The surface covered by this nanobody consisted of several β-strands and their adjoining loops, where nonpolar side chains lay among exposed backbone groups. It belonged to the UPF0311 protein OHS58_03500 from Actinomycetes. All structures and binding changes described here came from computational prediction, not from measurement.

Target sequence: MTHPELTMELVARLEVLIAEPIDAGVTPAGHRRVIPITGGRVDGPRVTGEVLGIGADWSVVRGDGVAAVTAKYLIRTDDGVVLTVTNPGAFTAPGIVTSPRIEAPEGPYAWLNDAVLVGTLVPLLDGARPRGVSLQFHQVRVK

Starting nanobody: EVQLVESGGGVVQPGGSLRLSCVASRIPSAGYLMAWYRQTPGNQRDWLATIRIGGDTNYADSVKGRFTVSRDNAKNTVYLQMNSLRPEDTALYYCRDILLDYWGQGTLVTVSS

Computed backbone of the complex, before any changes:
């Protein structure tokens, strides 16, 4: 019994812009910081559009020291379709890997509802000030 | 909890060199994006340099060419090598974990004759 090989194919490159974090303090979940999402851009090859200025990253530093993130936001594609993104991940060495989920209405983007996606995340800076994140979403497929 | 401890400050003559260290506590998510700042009395903290976990660096124009930031990830340590020091470099120097927004208590550098 053998498992098939997996491949990854780039779906989209994203730039997600942020505002200053809102510090919600230490809660039973850990140190909560909510990071507003203010906009951004999505470049293909499979999805092209803009990040809408409604959403946030719900960051928490857990008691074990792991920074866990969950971003939720909307994309409006260039052809007018609104997609809903939920993108959890954790800060682990050597980088930040996420498991995005994208909900799409019936139509040309409906394949996203069943896609298995993985993401990478690189912070964007102005000097030392975080201004956003660069992301790449890949679809995982059976080879 | 992230804790950052700076060291290596002291008194040095103009034209001299110092190497500052910032040791971070060993927790899984610390150190991804580290920065050095400095502060003189009555002023805001000025950004000097940033280093990413993969080693990529960025510098303020005021220190480019004279200061070098580096890191040793096995030791959870970030360094600031300061060369060609001038009296205007006299300040309290801080390290910061940018993404987690934690600061050290600072180490004093004095450049005087």
């Amino acid at each position: 019994m053998t498992h098939p090989e997996l491949t990854m194919e780039l779906v989209a490159r994203l730039e997600v812009l942020i505002a200053e974090p809102i510090d919600a303090g230490v809660t039973p979940a850990g140190h909560r910081r909510v990071i507003p999402i203010t906009g951004g851009r999505v470049d293909g090859p499979r999805v092209t559009g803009e990040v809408l200025g409604i959403g946030a990253d719900w960051s928490v530093v857990r008691g074990d020291g792991v920074a866990a993130v969950t971003a939720k936001y909307l994309i409006r594609t260039d052809d007018g379709v609104v997609l809903t993104v939920t993108n959890p991940g954790a800060f682990t060495a050597p980088g930040i890997v996420t498991s995005p989920r994208i909900e799409a209405p019936e139509g040309p983007y409906a394949w996203l509802n069943d896609a298995v996606l993985v993401g990478t995340l690189v912070p964007l800076l102005d000097g030392a000030r975080p201004r956003g994140v660069s992301l790449q979403f890949h679809q995982v497929r059976v080879k | 909890e992230v804790q950052l401890v700076e060291s290596g400050g002291g008194v040095v003559q103009p034209g001299g060199s110092l190497r500052l260290s910032c040791v971070a506590s060993r927790i899984p998510s610390a150190g991804y994006l580290m920065a050095w700042y400095r502060q003189t009395p009555g002023n805001q903290r000025d950004w000097l340099a940033t280093i990413r976990i993969g080693g990529d660096t960025n510098y303020a124009d005021s220190v480019k060419g004279r200061f070098t930031v580096s890191r040793d990830n096995a030791k959870n340590t970030v360094y600031l090598q300061m060369n060609s020091l001038r009296p205007e470099d006299t300040a309290l120097y801080y390290c910061r974990d940018i993404l987690l927004d934690y600061w050290g208590q600072g180490t004093l550098v004095t450049v005087s004759s």

Numbering runs sequentially along each chain, not by an antibody scheme, and residues are the binder's unless marked as the target's. In the starting design, which served as the first baseline, CDR1 laid P28 against target G65 and V66, while S29 and Y32 hydrogen-bonded to target backbone. R52 in CDR2 bonded to the backbone of target P123, and L99 in CDR3 rested against target F91 and P123.

There was reason to expect that P28Y/T50D/D101W made binding much weaker. W101 reached target I18, P21 and P130, but the pose shifted, Y28 lost proline's contact with target V66, and D50 found no lasting partner. The new nonpolar contacts apparently did not make up for the disturbance.

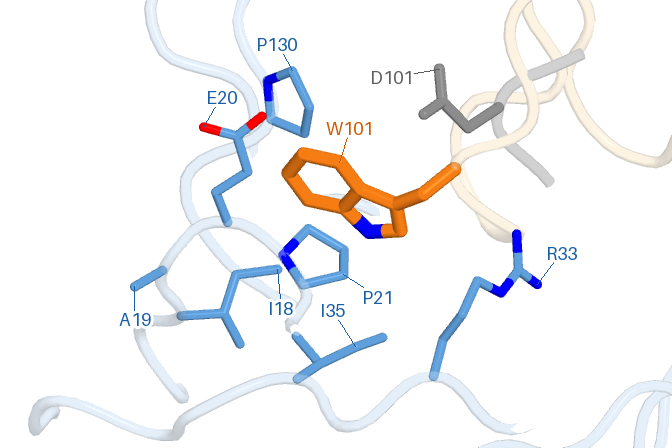
D101W near target I18, P21 and P130, with the old side chain gray, the new one orange and target residues blue. Only one of the repeated predictions is pictured each time, with dashes for its possible hydrogen bonds; only those that persist from model to model count as bonds in the text.

Swapping in P28L/R52S was predicted to leave a weaker binder. L28 met target D64 instead of G65 and V66, and the short serine neither kept arginine's hydrogen bond to target P123 nor replaced it. Either loss could have been responsible.

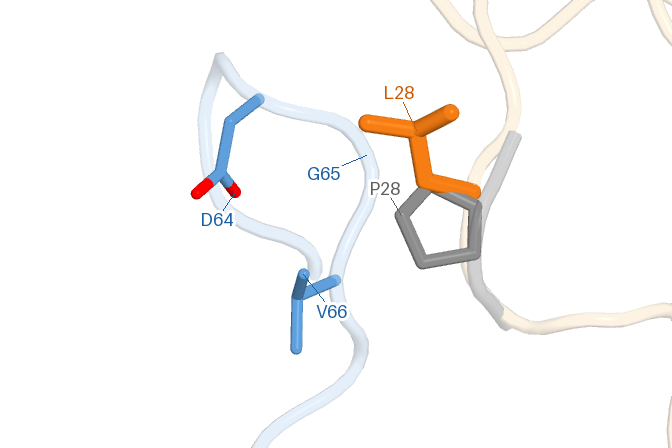
P28L beside target D64, G65 and V66.

Our calculations indicated that P28L/I53W/L99Q disfavored complex formation. W53 settled against target A93 and P94, but L28 again gave up proline's contacts. Q99 kept the backbone hydrogen bond to target R33 and the contact with target F91 while losing target P123, suggesting that an amide suited this nonpolar patch less well.

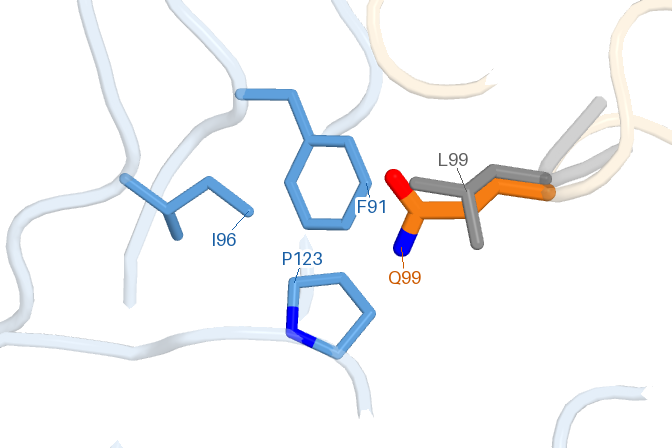
L99Q among target F91, I96 and P123.

Predicted affinity following S29W/L99Y turned out far lower. The mutant could not be placed reliably, so no new contacts could be read. Tryptophan may have been too large where serine had approached the backbone of target G65 and A67, although the tyrosine could also have contributed.

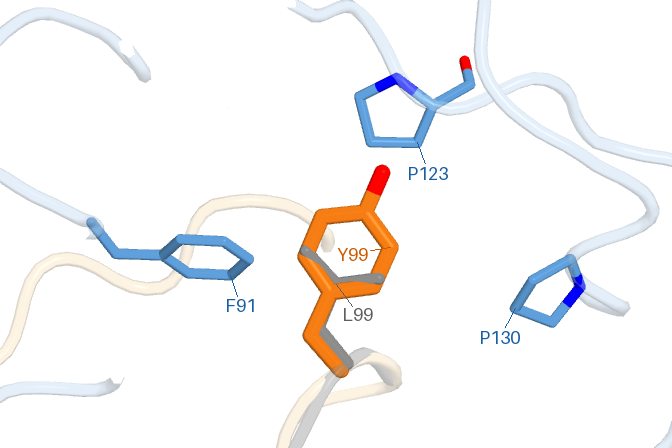
L99Y laid onto the baseline pose, near target F91, P123 and P130.

There was reason to expect that I27S/S29H left binding about the same. I27 had only grazed target G65, and S27 made no stable contact. H29 kept a hydrogen bond to target F91 and lay against it, but lost serine's links to target G65, V66 and A67, which therefore seemed replaceable. The starting design remained the baseline.

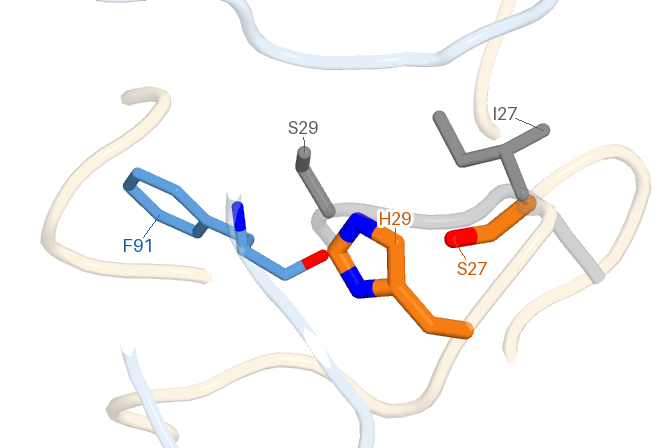
S29H and I27S with target F91, the old binder laid onto the new pose.

Introducing I98R/L100I gave a weaker binder in the model. R98 kept target P130 but lost target A128, and S29 slipped from target V66 and A67. I100 added target A67 to its contact with target V61, and D101 formed a salt bridge with target R33, yet these gains were evidently insufficient.

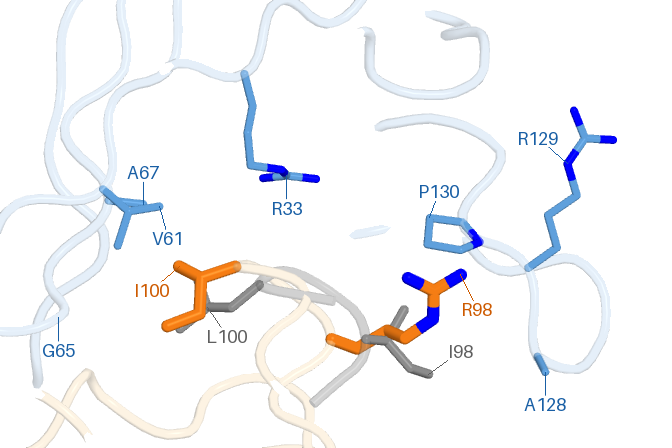
L100I and I98R with target R33, V61, A67, A128 and P130.

Our calculations indicated that Y32L/L99D strongly disfavored complex formation. No dependable arrangement of the two proteins emerged. Both original residues had leaned on target F91, so removing a ring and placing a charge beside that nonpolar side chain plausibly undermined the center of the interface.

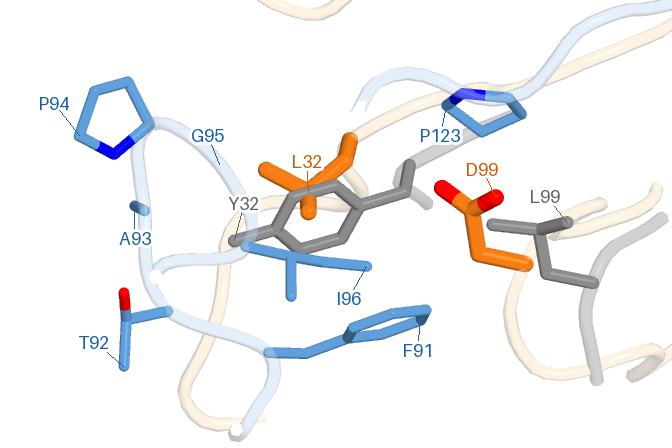
Y32L and L99D with target F91, T92, G95, I96 and P123.

Predicted affinity following T50Q/R52V turned out lower. Q50 gained a hydrogen bond to the backbone of target G127, which threonine had only brushed, but V52 lost touch with the target. Like serine, valine was probably too short to reach target P123.

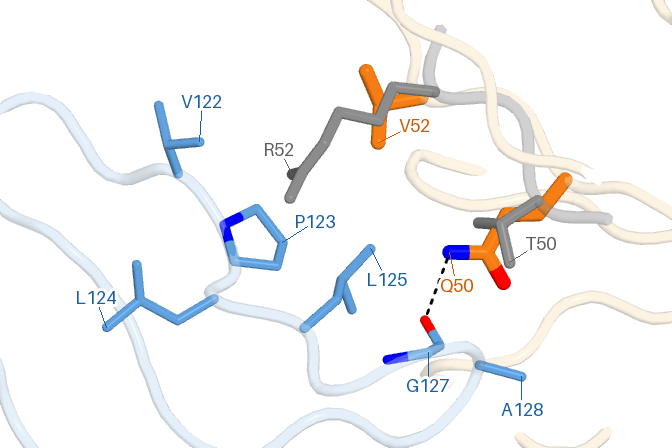
T50Q and R52V along target V122, P123, L125 and G127.

R52W/L100R was expected to make binding stronger, and this mutant became the baseline. In a shifted pose, W52 traded arginine's hydrogen bond for contact with target I96, V122 and P123, a nonpolar surface well matched to a broad indole ring. R100 preserved leucine's contact with target V61 and added a hydrogen bond to the backbone of target G65. Either substitution, or both, could explain the gain.

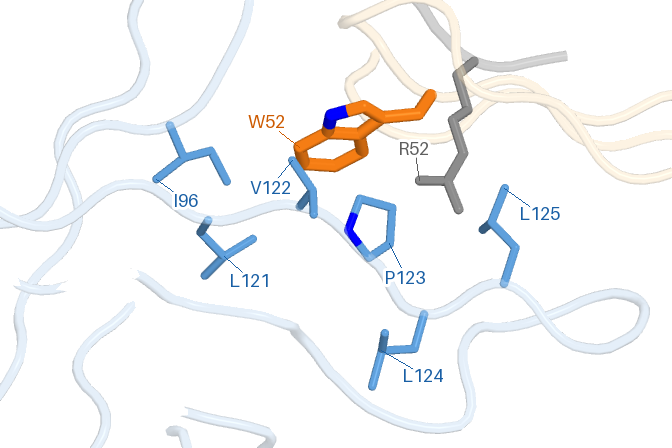
R52W with target I96, V122 and P123.

Swapping in Y32R/L99I was predicted to leave a weaker binder. R32 held on to target F91 but lost tyrosine's contact with target I96 and its hydrogen bond to target T92. I99, like leucine in this pose, offered just the backbone bond to target R33. A flexible chain at position 32 seemed a poor replacement for a ring.

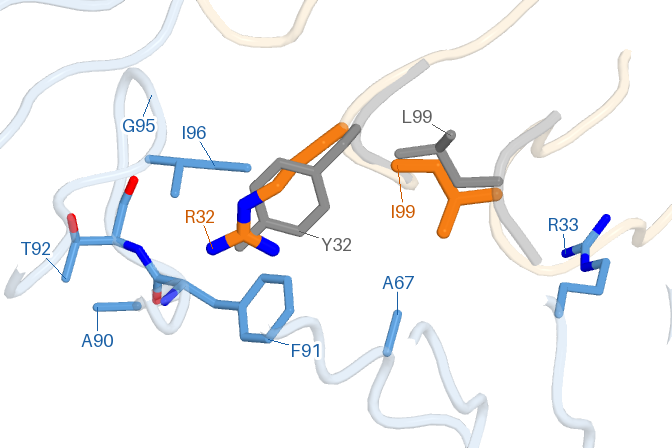
Y32R and L99I with target R33, F91, T92 and I96.

By our calculations, Y32H/L99F favored complex formation, and both substitutions joined the baseline. The smaller ring of H32 stayed against target F91 and I96, kept the bond to target T92, and bonded to the backbone of target G95 in place of F91. F99 retained the bond to target R33 while reaching target F91 and P123. Together the two rings plausibly fitted this patch more closely.

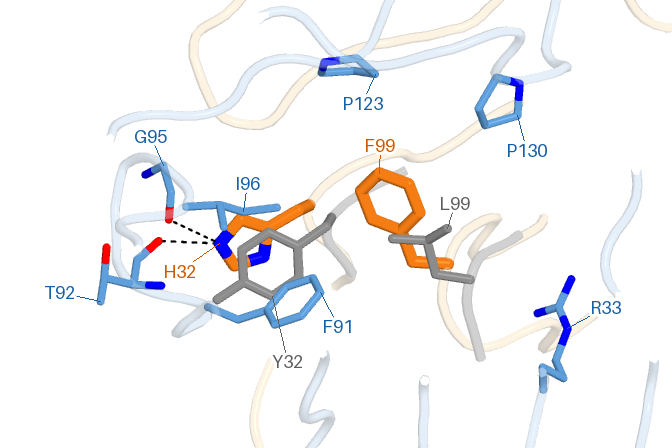
Y32H and L99F with target R33, F91, T92, G95, I96 and P123.

Computed affinity following L33I/D101M/Y102F came out far lower. In the baseline, L33 had rested on target P123 and L125, D101 had lain against target R33, and Y102 had skimmed target V61 and G65. The mutant's placement was too uncertain for contacts to explain the loss.

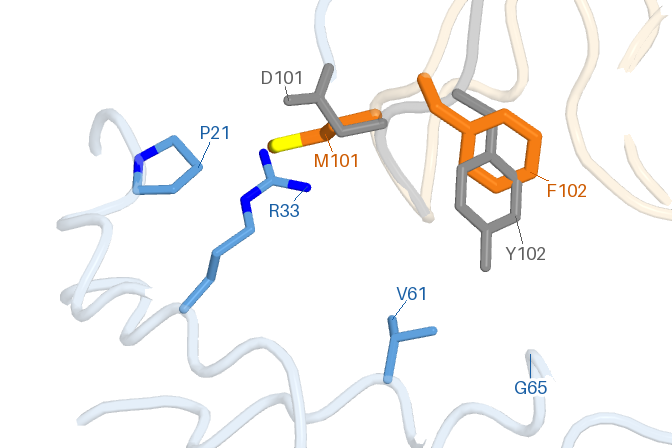
D101M and Y102F laid onto the baseline pose, near target P21, R33, V61 and G65.

There was reason to expect that S29G/A30Y/R96Y strengthened binding, and all three substitutions entered the baseline. None of the replaced residues had been in lasting contact with the target. Y30 now lay against target A93, Y96 grazed target R33 and R129, and G29 remained free. Elsewhere, P28 gained target V66, while I98 lost target A128 and P130. The new ring contact or a more flexible CDR1 may have helped, but the effects could not be separated.

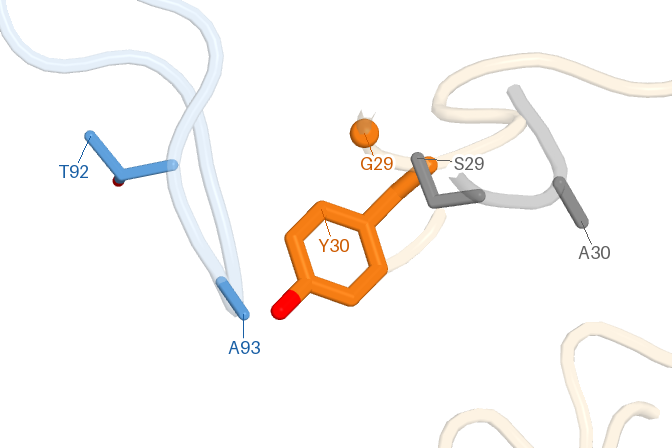
A30Y and S29G with target T92 and A93, the old binder laid onto the new pose.

Introducing P28Q/D56F was predicted to leave a much weaker binder. Q28 let go of target G65 and V66, and F56 lost even aspartate's light touch on target V122 and L125. The pose moved, parting H32 from target G95 and W52 from target V122. Proline's rigid ring may have been holding CDR1 in shape.

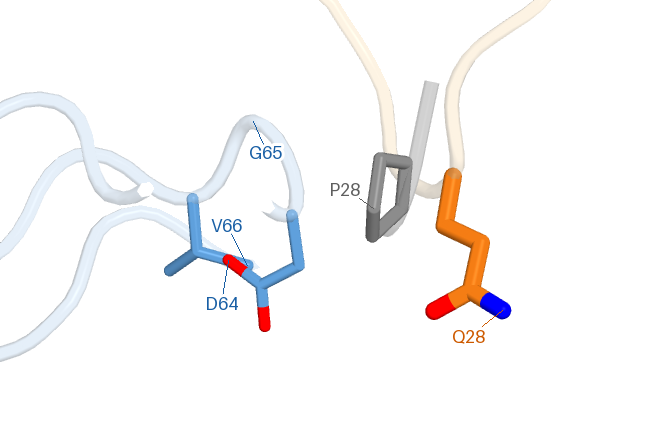
P28Q beside target D64, G65 and V66.

Our calculations indicated that Y30R/L33M/Y102S made complex formation far less favorable. R30 only brushed target A93, M33 kept target P130 but lost target P123, and S102 gave up tyrosine's marginal contacts. P28 also came away from target G65 and V66, suggesting a general loosening of CDR1.

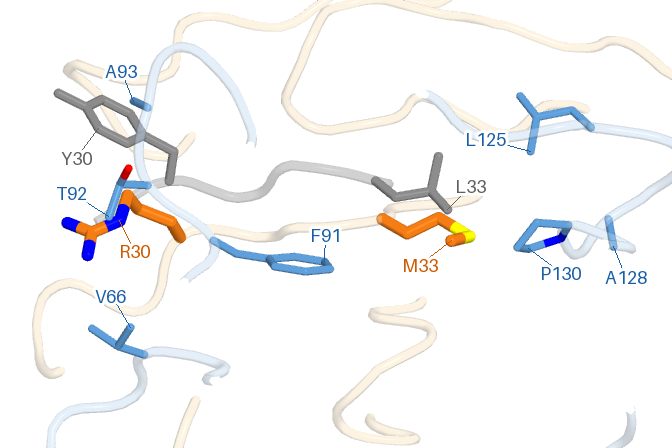
L33M and Y30R with target F91, A93, L125 and P130.

Modelled affinity following L33G/Y96L fell sharply. Glycine had no side chain to cover target P123 and P130, and L96 lost the slight contact with target R33 and R129. W52 exchanged target I96 and V122 for target L125, so L33 may also have been supporting the tryptophan.

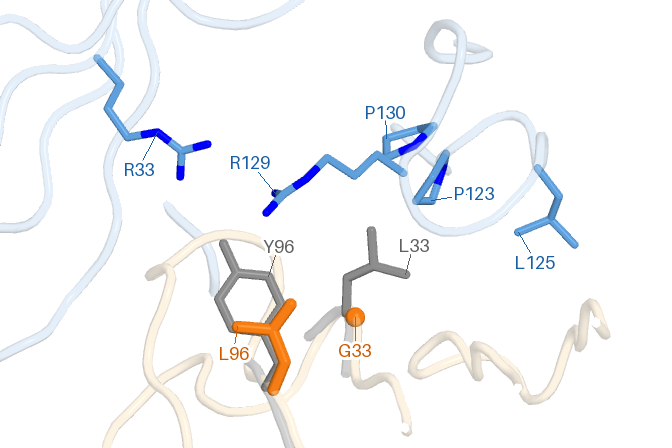
L33G and Y96L with target R33, P123, R129 and P130.

Y30W/D101L was expected to make binding weaker. W30 left target A93 and hydrogen-bonded to the backbone of target G65, which P28 no longer touched. L101 removed a negative charge from beside target D23 and lay against target R33 instead of H31. Any relief of charge repulsion was apparently outweighed by the lost contacts.

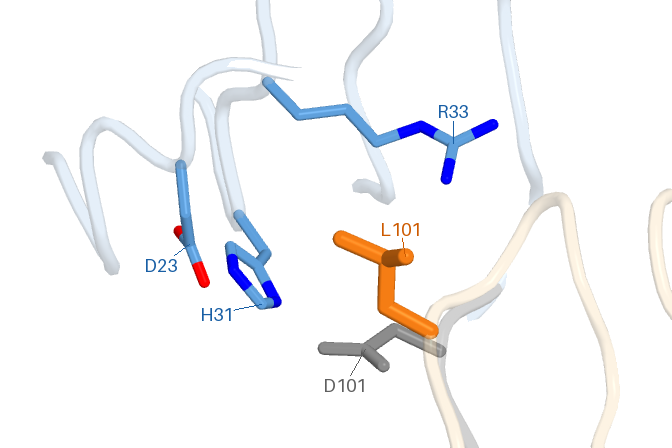
D101L with target D23, H31 and R33.

The best design overall carried S29G/A30Y/Y32H/R52W/R96Y/L99F/L100R. It was predicted to bind far better than the starting nanobody, and its interface was modelled with confidence.

Final nanobody: EVQLVESGGGVVQPGGSLRLSCVASRIPGYGHLMAWYRQTPGNQRDWLATIWIGGDTNYADSVKGRFTVSRDNAKNTVYLQMNSLRPEDTALYYCYDIFRDYWGQGTLVTVSS

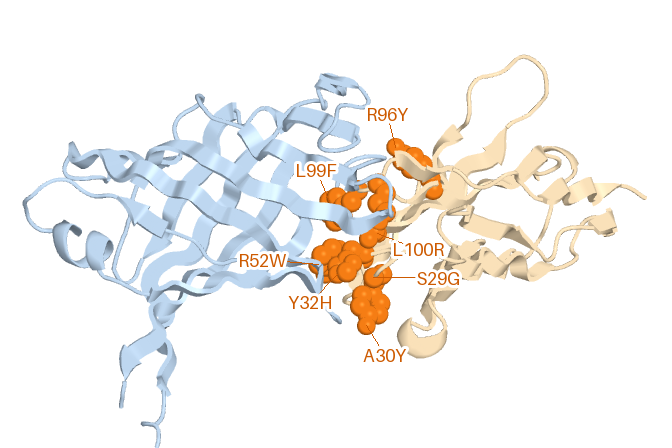
The whole final complex, with the target pale blue, the binder pale orange and side chains that differ from the start as orange spheres.

The predictions favored a binder that covered the nonpolar patch around target F91, I96, V122 and P123 with rings while hydrogen-bonding to nearby backbone. At the center, they preferred a hydrogen-bonding ring at position 32, leucine at 33, tryptophan at 52 and phenylalanine at 99, with the CDR3 backbone bonded to target R33. Around it, they favored proline at 28 against target G65 and V66, tyrosine at 30 against target A93, and arginine at 100 reaching across target V61 to the backbone of target G65. Because substitutions always came in groups, each preference remained an inference. The disfavored mutants included those that replaced P28 or L33, shortened residue 52, removed the ring at 32, or put a polar or charged group at 99. New contacts at the rim did not compensate for such changes.